# Side-chain swaps in a nanobody against a molybdopterin synthase sulfur carrier

The starting design was a 113-residue nanobody (VHH) that sat against its target mainly through CDR2 and the nearby framework. The target was the molybdopterin synthase sulfur carrier subunit from the TACK group of archaea. All structures and binding effects described here were computed, not measured.

Target sequence: MMKIKVKFFALIRELAGTKEIEIECREGMKISDLLRELTNTLPDKFREYVFEGSEVSKSLIILVNGKGISEMKGLETELKDSDEIALLPPVSGG

Starting design: QVQLVESGGGLVQPGRSLRLSCAASGYTLEYYNNAWYRQAPGKQRELVASIMKSGVLIYADSVKGRFTISRDNGKNTVYLQMNSLKPEDTAVYYCNVDDGKYWGQGTQVTVSS

Predicted complex (target, then binder):
């Protein structure tokens, strides 16, 4: 079992109703799996922000230990024990 | 018919422990997401802990390290072990099955000197 910390920032913190949560999960969990679990347990407006229909919103910023998942394997990025995941809205255009 | 019956609540002093139980009938808990929520007077209902059908456990920051969610599939019962209770844990605790679809009647937990 791994322990993962998920931190919510700005508007996402308000939608989630908490600034952070702890997740215990099996090894091999991916970011896509994490998002599915979160949207099934957090308020509906959190889900509505994170997903555009059946797909993860392209405007959602996801960091693993401070590094954007676009520099990794995107939604297929595997999590490791003690990882810190940050979910942020887009905060600047420019 | 689906029934969820919470039990185990009560009045306890700060620092003590309680174990809540949610016994289910009409639903096999193992195949669905299970959760405990709580609601204090004048506040919105908030997530305390979840045990997902995938095996993932989720804890609110306010209870991590103090509360443990678990399930006994043979008894079709989900538990919340609450250690190191604080006055701010005072609330009605609700069992939830299937992502908000079914709710128990709630059990009162009061932590006070």
């Amino acid at each position: 079992m791994m322990k993962i910390k998920v931190k919510f920032f700005a508007l996402i913190r308000e939608l989630a109703g908490t600034k952070e949560i702890e997740i215990e999960c099996r090894e091999g969990m991916k970011i896509s799996d994490l998002l599915r679990e979160l949207t099934n347990t957090l308020p509906d407006k959190f889900r509505e922000y994170v997903f555009e229909g059946s797909e993860v919103s392209k405007s959602l910023i996801i960091l693993v230990n401070g590094k954007g998942i676009s520099e990794m394997k995107g939604l297929e990025t595997e999590l490791k024990d003690s990882d810190e995941i940050a979910l942020l809205p887009p905060v600047s255009g420019g | 018919q689906v029934q969820l019956v919470e039990s185990g609540g009560g009045l306890v002093q700060p620092g003590r422990s309680l174990r809540l139980s949610c016994a289910a009938s009409g639903y096999t808990l193992e195949y669905y997401n299970n959760a405990w929520y709580r609601q204090a007077p004048g506040k919105q209902r908030e997530l305390v802990a979840s045990i997902m059908k995938s095996g993932v456990l989720i804890y609110a920051d306010s209870v991590k390290g103090r509360f443990t969610i678990s399930r006994d599939n043979g008894k079709n019962t989900v538990y919340l072990q609450m250690n190191s209770l604080k006055p701010e844990d005072t609330a009605v605790y609700y069992c939830n099955v299937d992502d908000g679809k079914y709710w128990g009647q709630g059990t009162q937990v009061t932590v006070s000197s």

Numbering is sequential along each chain and follows no antibody scheme. Binder Leu57 and Tyr59 made backbone hydrogen bonds to Glu24 and Glu22 on a target strand. On a target helix, Glu37 met binder Met52, Ser54 and Val56, while Thr41 was hydrogen-bonded to binder Tyr37 and Ser50. Binder Ile58 spanned strand and helix, and Asp99 in CDR3 rested on target Asn40.

Each variant was made from the best design so far, called the parent.

## Ser50 to Arg and Leu57 to Phe

Swapping Ser50 to Arg and Leu57 to Phe greatly weakened predicted binding. The variant could not be placed reliably on the target. Arginine may have been too large for the spot where serine bonded to target Thr41, though this variant alone could not separate the two CDR2 swaps.

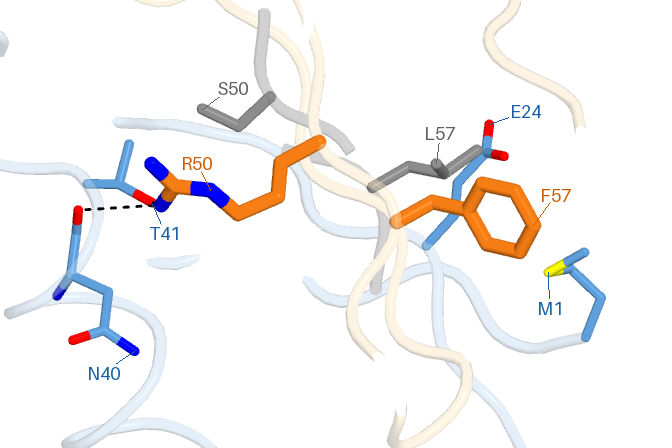
Ser50 to Arg and Leu57 to Phe near target Glu24 and Thr41, with old side chains in gray, new ones in orange and target residues in blue. Dashes in these pictures mark polar contacts in a single prediction; a bond that most other predictions lack is treated as absent in the text.

## Met52 to Lys and Ile58 to Tyr

With Met52 to Lys and Ile58 to Tyr, affinity was expected to fall sharply. Both original residues lay against target Thr41, and Ile58 also touched target Ile21 and Ile23. No dependable complex emerged, perhaps because a charge and a bulky ring suited this largely nonpolar patch poorly.

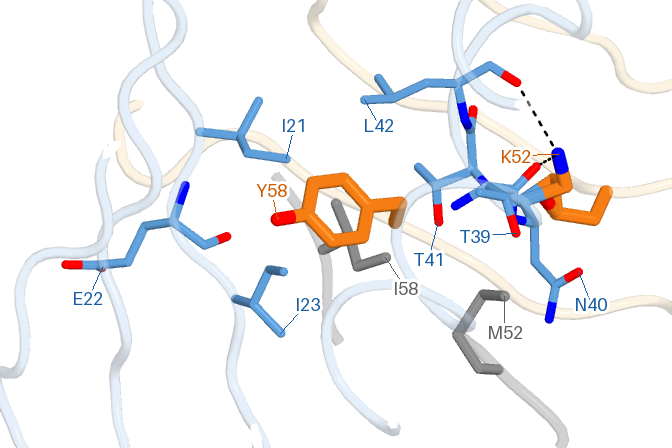
Met52 to Lys and Ile58 to Tyr, with target Ile21, Ile23 and Thr41.

## Ile58 to Met and Gly100 to Gln

Introducing Ile58 to Met and Gly100 to Gln gave an improvement in modelled binding. Methionine kept target Ile21 and Thr41, left Ile23, and reached Glu37 and Leu38 on the helix. In CDR3, where glycine had no lasting contact, glutamine hydrogen-bonded to the backbone of target Leu42. Target Thr41 lost binder Ser50 and Met52 but gained binder Leu47, and binder Asp61 formed a salt bridge with target Lys19.

Either methionine's flexible fit or the added hydrogen bond could have helped. Both swaps passed into the new parent.

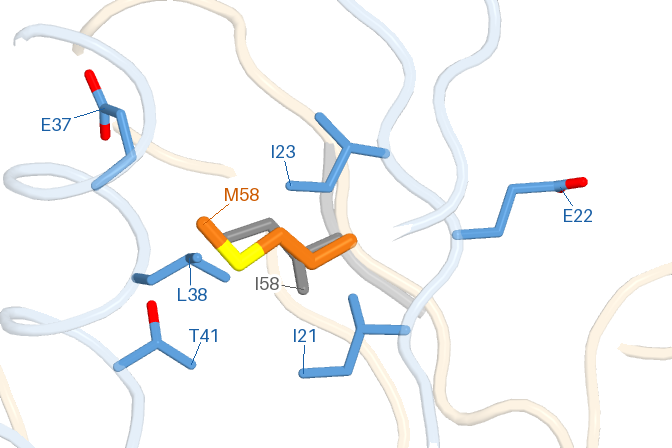
Ile58 to Met among target Ile21, Ile23, Glu37, Leu38 and Thr41.

## Leu57 to Lys

Leu57 to Lys weakened computed binding severely. Lysine kept both the backbone bond and the packing with target Glu24, and binder Met58 gained target Ile23. A positive charge beside glutamate might have looked attractive, but no salt bridge formed. The contacts did not explain the loss.

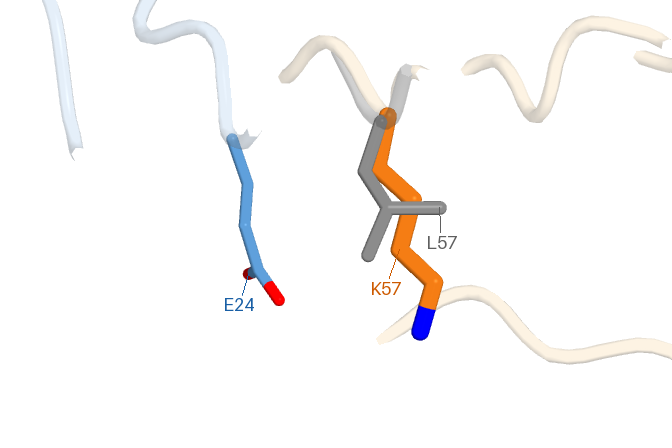
Leu57 to Lys beside target Glu24.

## Asn33 to Lys and Ser54 to Thr

After Asn33 to Lys and Ser54 to Thr, predicted affinity dropped steeply. In the parent, Asn33 of CDR1 only grazed target Asn40, while Ser54 bonded to target Glu37 and, through its backbone, to target Arg26. The variant's position was uncertain. The long lysine or threonine's extra methyl may have crowded the helix.

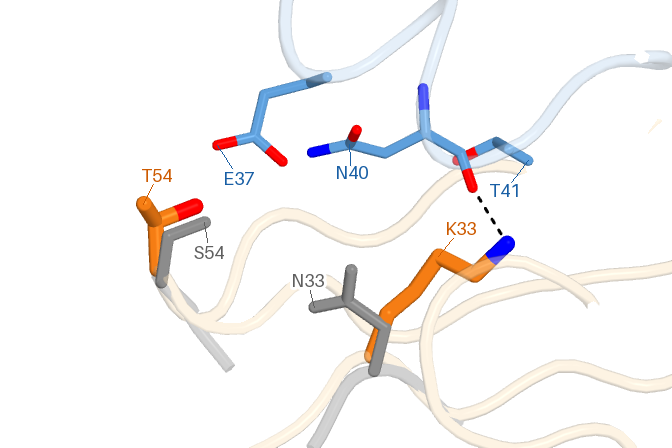
Asn33 to Lys and Ser54 to Thr, with target Glu37, Asn40 and Thr41.

## Met58 to Lys and Tyr59 to His

Met58 to Lys with Tyr59 to His brought a large decline in predicted binding, and no trustworthy placement. Met58 had nestled against target Ile21 and Leu38, where burying a charge would probably be costly. Histidine could also have contributed, since it replaced the residue paired with target Glu22.

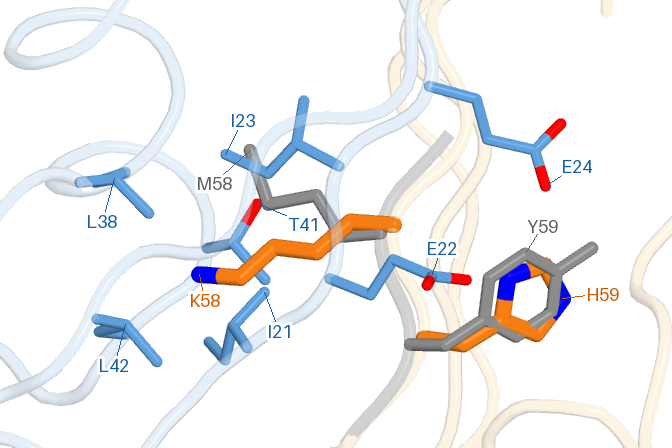
Met58 to Lys and Tyr59 to His laid onto the parent's pose, near target Ile21, Glu22 and Leu38.

## Val56 to Ala and Leu57 to Gly

Val56 to Ala and Leu57 to Gly made modelled binding far weaker and left the complex unresolved. The swaps trimmed side chains that had leaned on target Glu37 and Glu24. Glycine can still make backbone hydrogen bonds, but its flexibility may have loosened the pairing with the target strand.

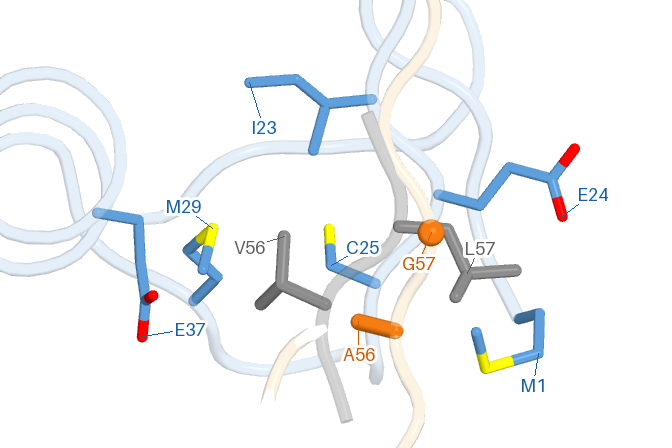
Val56 to Ala and Leu57 to Gly laid onto the parent's pose, near target Glu24 and Glu37.

## Tyr32 to His

With Tyr32 to His, affinity was predicted to rise substantially. Neither side chain at this CDR1 position held a steady contact with the target. Elsewhere, binder Ser50 regained its bond to target Thr41, binder Met52 reached target Asn40, and binder Leu47 shifted from target Thr41 to Leu42. The binder lost its Asp61 salt bridge and the bond from Gln100 to target Leu42.

The benefit was presumably indirect, perhaps a change in how the nanobody seated itself. This variant became the parent.

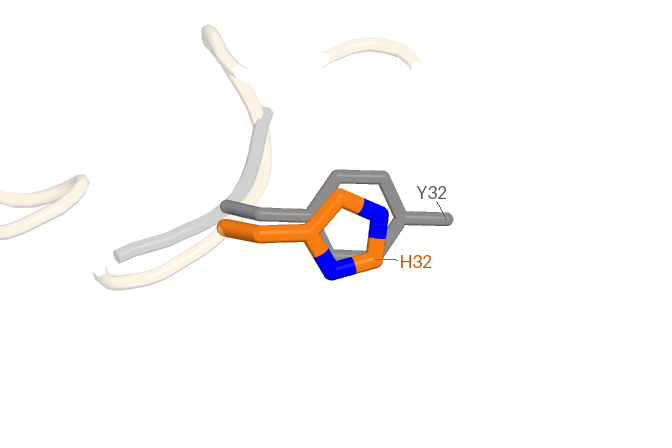
Tyr32 to His, with no target residue near enough to be drawn.

## Tyr59 to Gln

Introducing Tyr59 to Gln produced a decline in computed binding. The backbone bond to target Glu22 survived, but binder Ser50 lost its bond to target Thr41. Aromatic residues tend to favor strands, so the ring may have helped hold this part of CDR2 in shape.

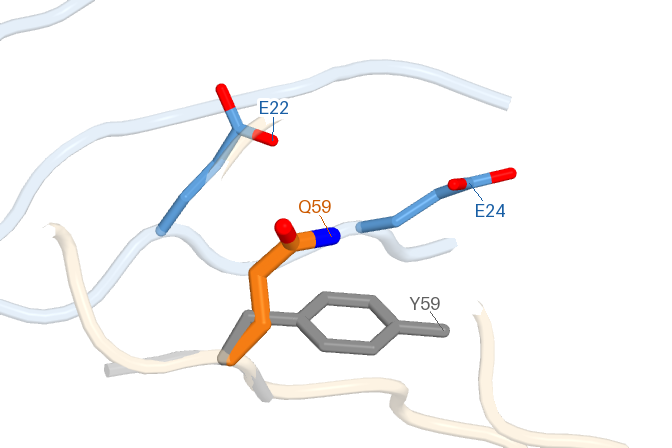
Tyr59 to Gln beside target Glu22 and Glu24.

## Ser54 to Arg

Ser54 to Arg greatly weakened predicted binding. Serine had hydrogen-bonded to target Glu37, whereas arginine only brushed that residue and target Arg26. Binder Leu47, Ser50 and Met52 also lost contacts around the end of the target helix. A short hydroxyl apparently served better here than a long side chain of complementary charge.

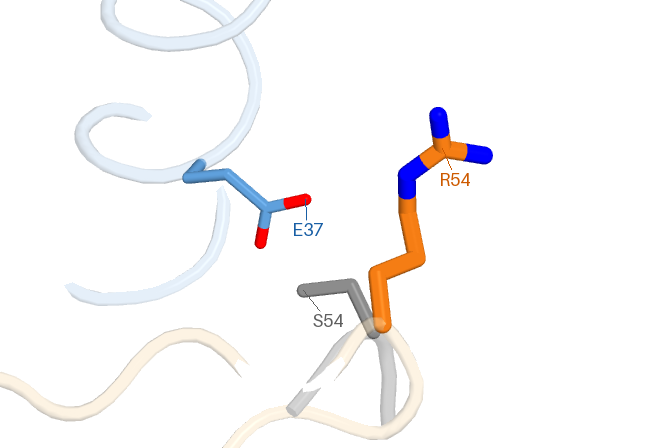
Ser54 to Arg beside target Glu37.

## Asn33 to Arg and Asp99 to Glu

Given Asn33 to Arg and Asp99 to Glu, affinity was expected to decrease heavily. Both original residues lay by target Asn40, and Asp99 also formed a salt bridge with target Arg47 while sitting near the like charge of target Asp44. No convincing arrangement was found, possibly because two longer side chains crowded the same area.

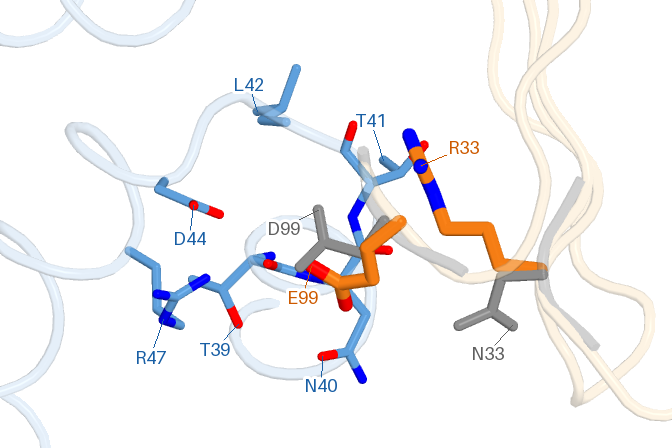
Asn33 to Arg and Asp99 to Glu laid onto the parent's pose, near target Asn40, Asp44 and Arg47.

## Asp99 to His and Gln100 to Val

Introducing Asp99 to His and Gln100 to Val gave no real shift in predicted binding. Histidine gave up the salt bridge, but lay along target Asn40 to Pro43 and bonded to target Asp44 and the Leu42 backbone. Valine lost glutamine's contacts with target Thr41 and Pro43. Gains and losses may have cancelled, and the parent was kept.

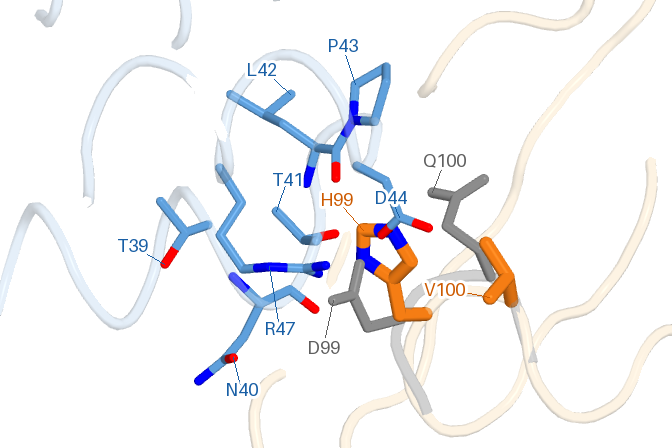
Asp99 to His and Gln100 to Val, with target Asn40 through Asp44 and Arg47.

## Tyr59 to Phe and Asp99 to Ser

Tyr59 to Phe and Asp99 to Ser improved modelled binding. Phenylalanine kept the backbone bond to target Glu22 and added packing against target Glu24. Serine stayed on target Asn40 and traded the salt bridge for a hydrogen bond to the target Leu42 backbone, while removing a negative charge near target Asp44. Better packing or less repulsion could explain the gain, and both swaps were carried into the new parent.

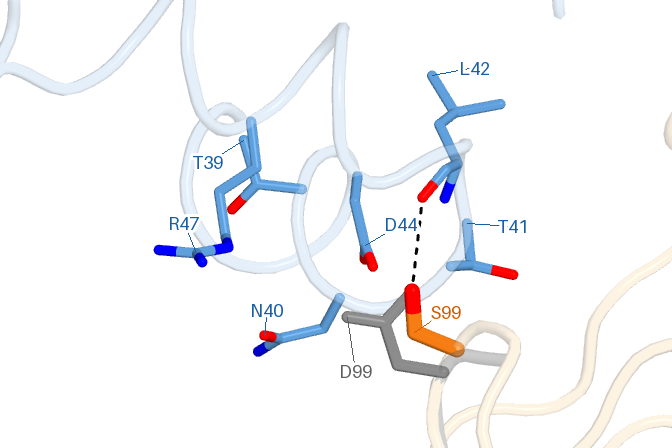
Asp99 to Ser near target Asn40, Leu42, Asp44 and Arg47.

## Leu57 to Trp and Met58 to Lys

With Leu57 to Trp and Met58 to Lys, predicted affinity fell far below the parent's. As in the earlier variant carrying Lys58, the binder had no well-defined position. The repeat suggested that charge was unwelcome by target Ile21 and Leu38, although the bulky tryptophan by target Glu24 may have shared the blame.

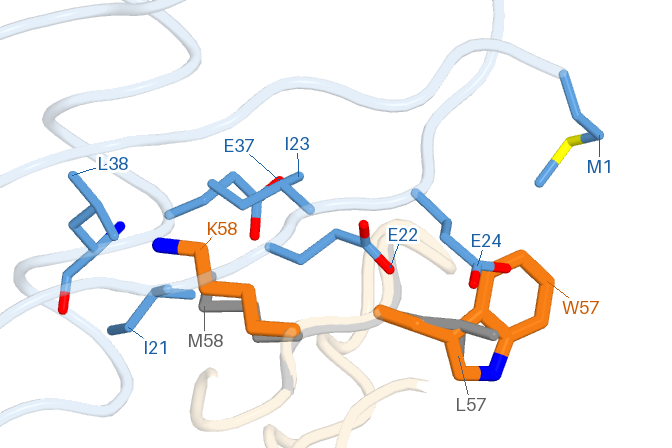
Leu57 to Trp and Met58 to Lys laid onto the parent's pose, near target Ile21, Glu24 and Leu38.

## Leu57 to Phe and Ser99 to Gly

Leu57 to Phe with Ser99 to Gly yielded essentially no change in computed binding. Phenylalanine kept the backbone bond to target Glu24 but moved its packing to target Met1. Glycine replaced serine's contacts with a backbone bond to target Asn40. Each position seemed to exchange one interaction for another, and neither swap was retained.

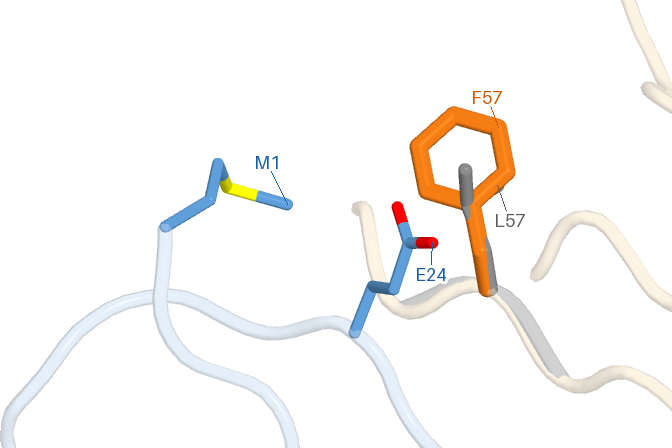
Leu57 to Phe with target Met1 and Glu24.

## Leu57 to Phe

Leu57 to Phe alone had no appreciable effect on predicted binding, so the parent stood. The ring again met target Met1 and the backbone bond to target Glu24 held. This implied that Ser99 to Gly had also been roughly neutral. It also pointed to Ser50 to Arg as the likelier problem in the first variant, though that had a different parent.

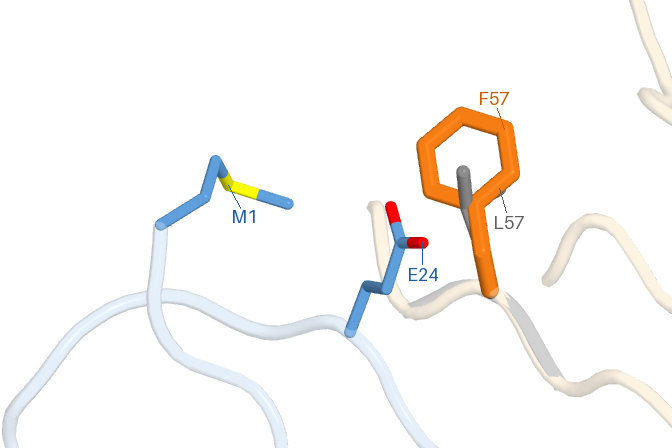
Leu57 to Phe as a single swap, beside target Met1 and Glu24.

## Ser50 to Glu

After Ser50 to Glu, affinity was predicted to drop sharply, and no reliable complex was obtained. The swap removed the small hydroxyl that bonded to target Thr41. Since variants with either charge here fared badly, the site probably had little room for a long, charged side chain.

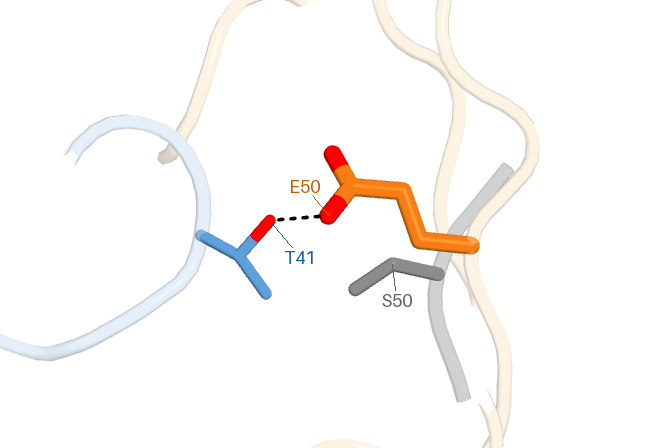
Ser50 to Glu beside target Thr41.

## Val56 to Arg

Introducing Val56 to Arg led to a large decline in modelled binding. Valine had simply rested on target Glu37. Arginine added a salt bridge to it, touched target Cys25 and Met29, and bonded to the target Gly28 backbone. However, binder Ser50, Met52 and Ser99 lost their respective contacts with target Thr41, Asn40 and Leu42. Despite other new contacts from binder Leu47, Met58 and Ser99, arginine may have pulled the interface out of its better fit.

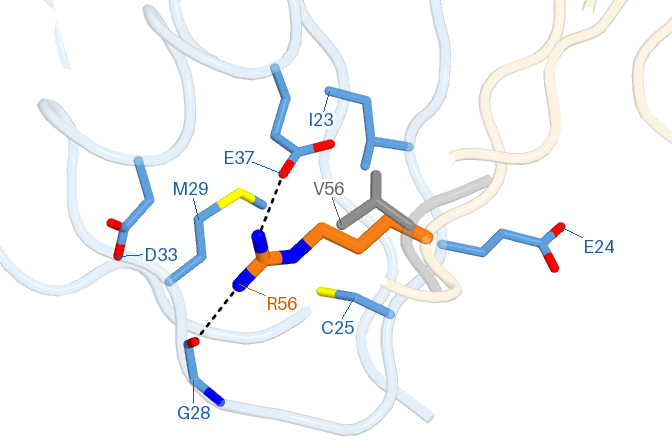
Val56 to Arg among target Cys25, Gly28, Met29 and Glu37.

## The resulting design

The best design carried Tyr32 to His, Ile58 to Met, Tyr59 to Phe, Asp99 to Ser and Gly100 to Gln. It was predicted to bind far better than the start, and its interface was modelled with confidence.

Final design: QVQLVESGGGLVQPGRSLRLSCAASGYTLEYHNNAWYRQAPGKQRELVASIMKSGVLMFADSVKGRFTISRDNGKNTVYLQMNSLKPEDTAVYYCNVDSQKYWGQGTQVTVSS

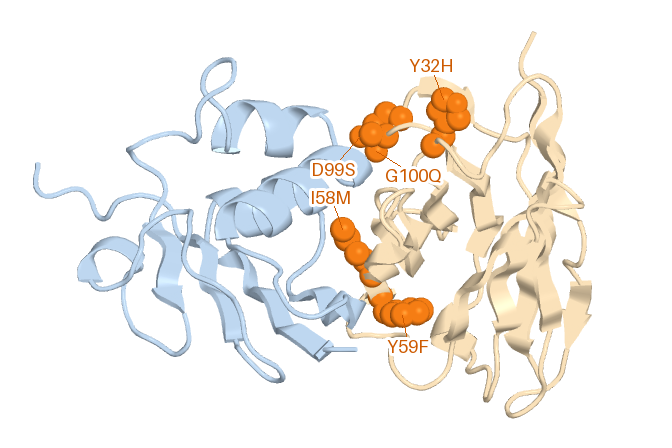
The whole final complex, with the target in pale blue, the binder in pale orange and the side chains that differ from the start as orange spheres.

## What this target wants from a binder

The predictions favored a CDR2 that paired with the target strand at Glu22 and Glu24, using leucine or phenylalanine at binder position 57 and an aromatic ring at 59. Between them, position 58 suited a flexible, nonpolar side chain such as methionine, reaching from strand to helix.

Against the helix, they favored small serines at binder positions 50 and 54, bonded to target Thr41 and Glu37, with binder Met52 and Val56 packed alongside. Framework Tyr37 and Leu47 also made contact but were never varied. In CDR3, a small uncharged residue at 99 worked well beside Gln100, while His32 in CDR1 helped without any steady contact.

The main thing to avoid was a long, charged side chain in CDR2. Every variant with one at position 50, 52, 54, 56, 57 or 58 was predicted to bind far worse, even when it formed a salt bridge with this glutamate-rich surface.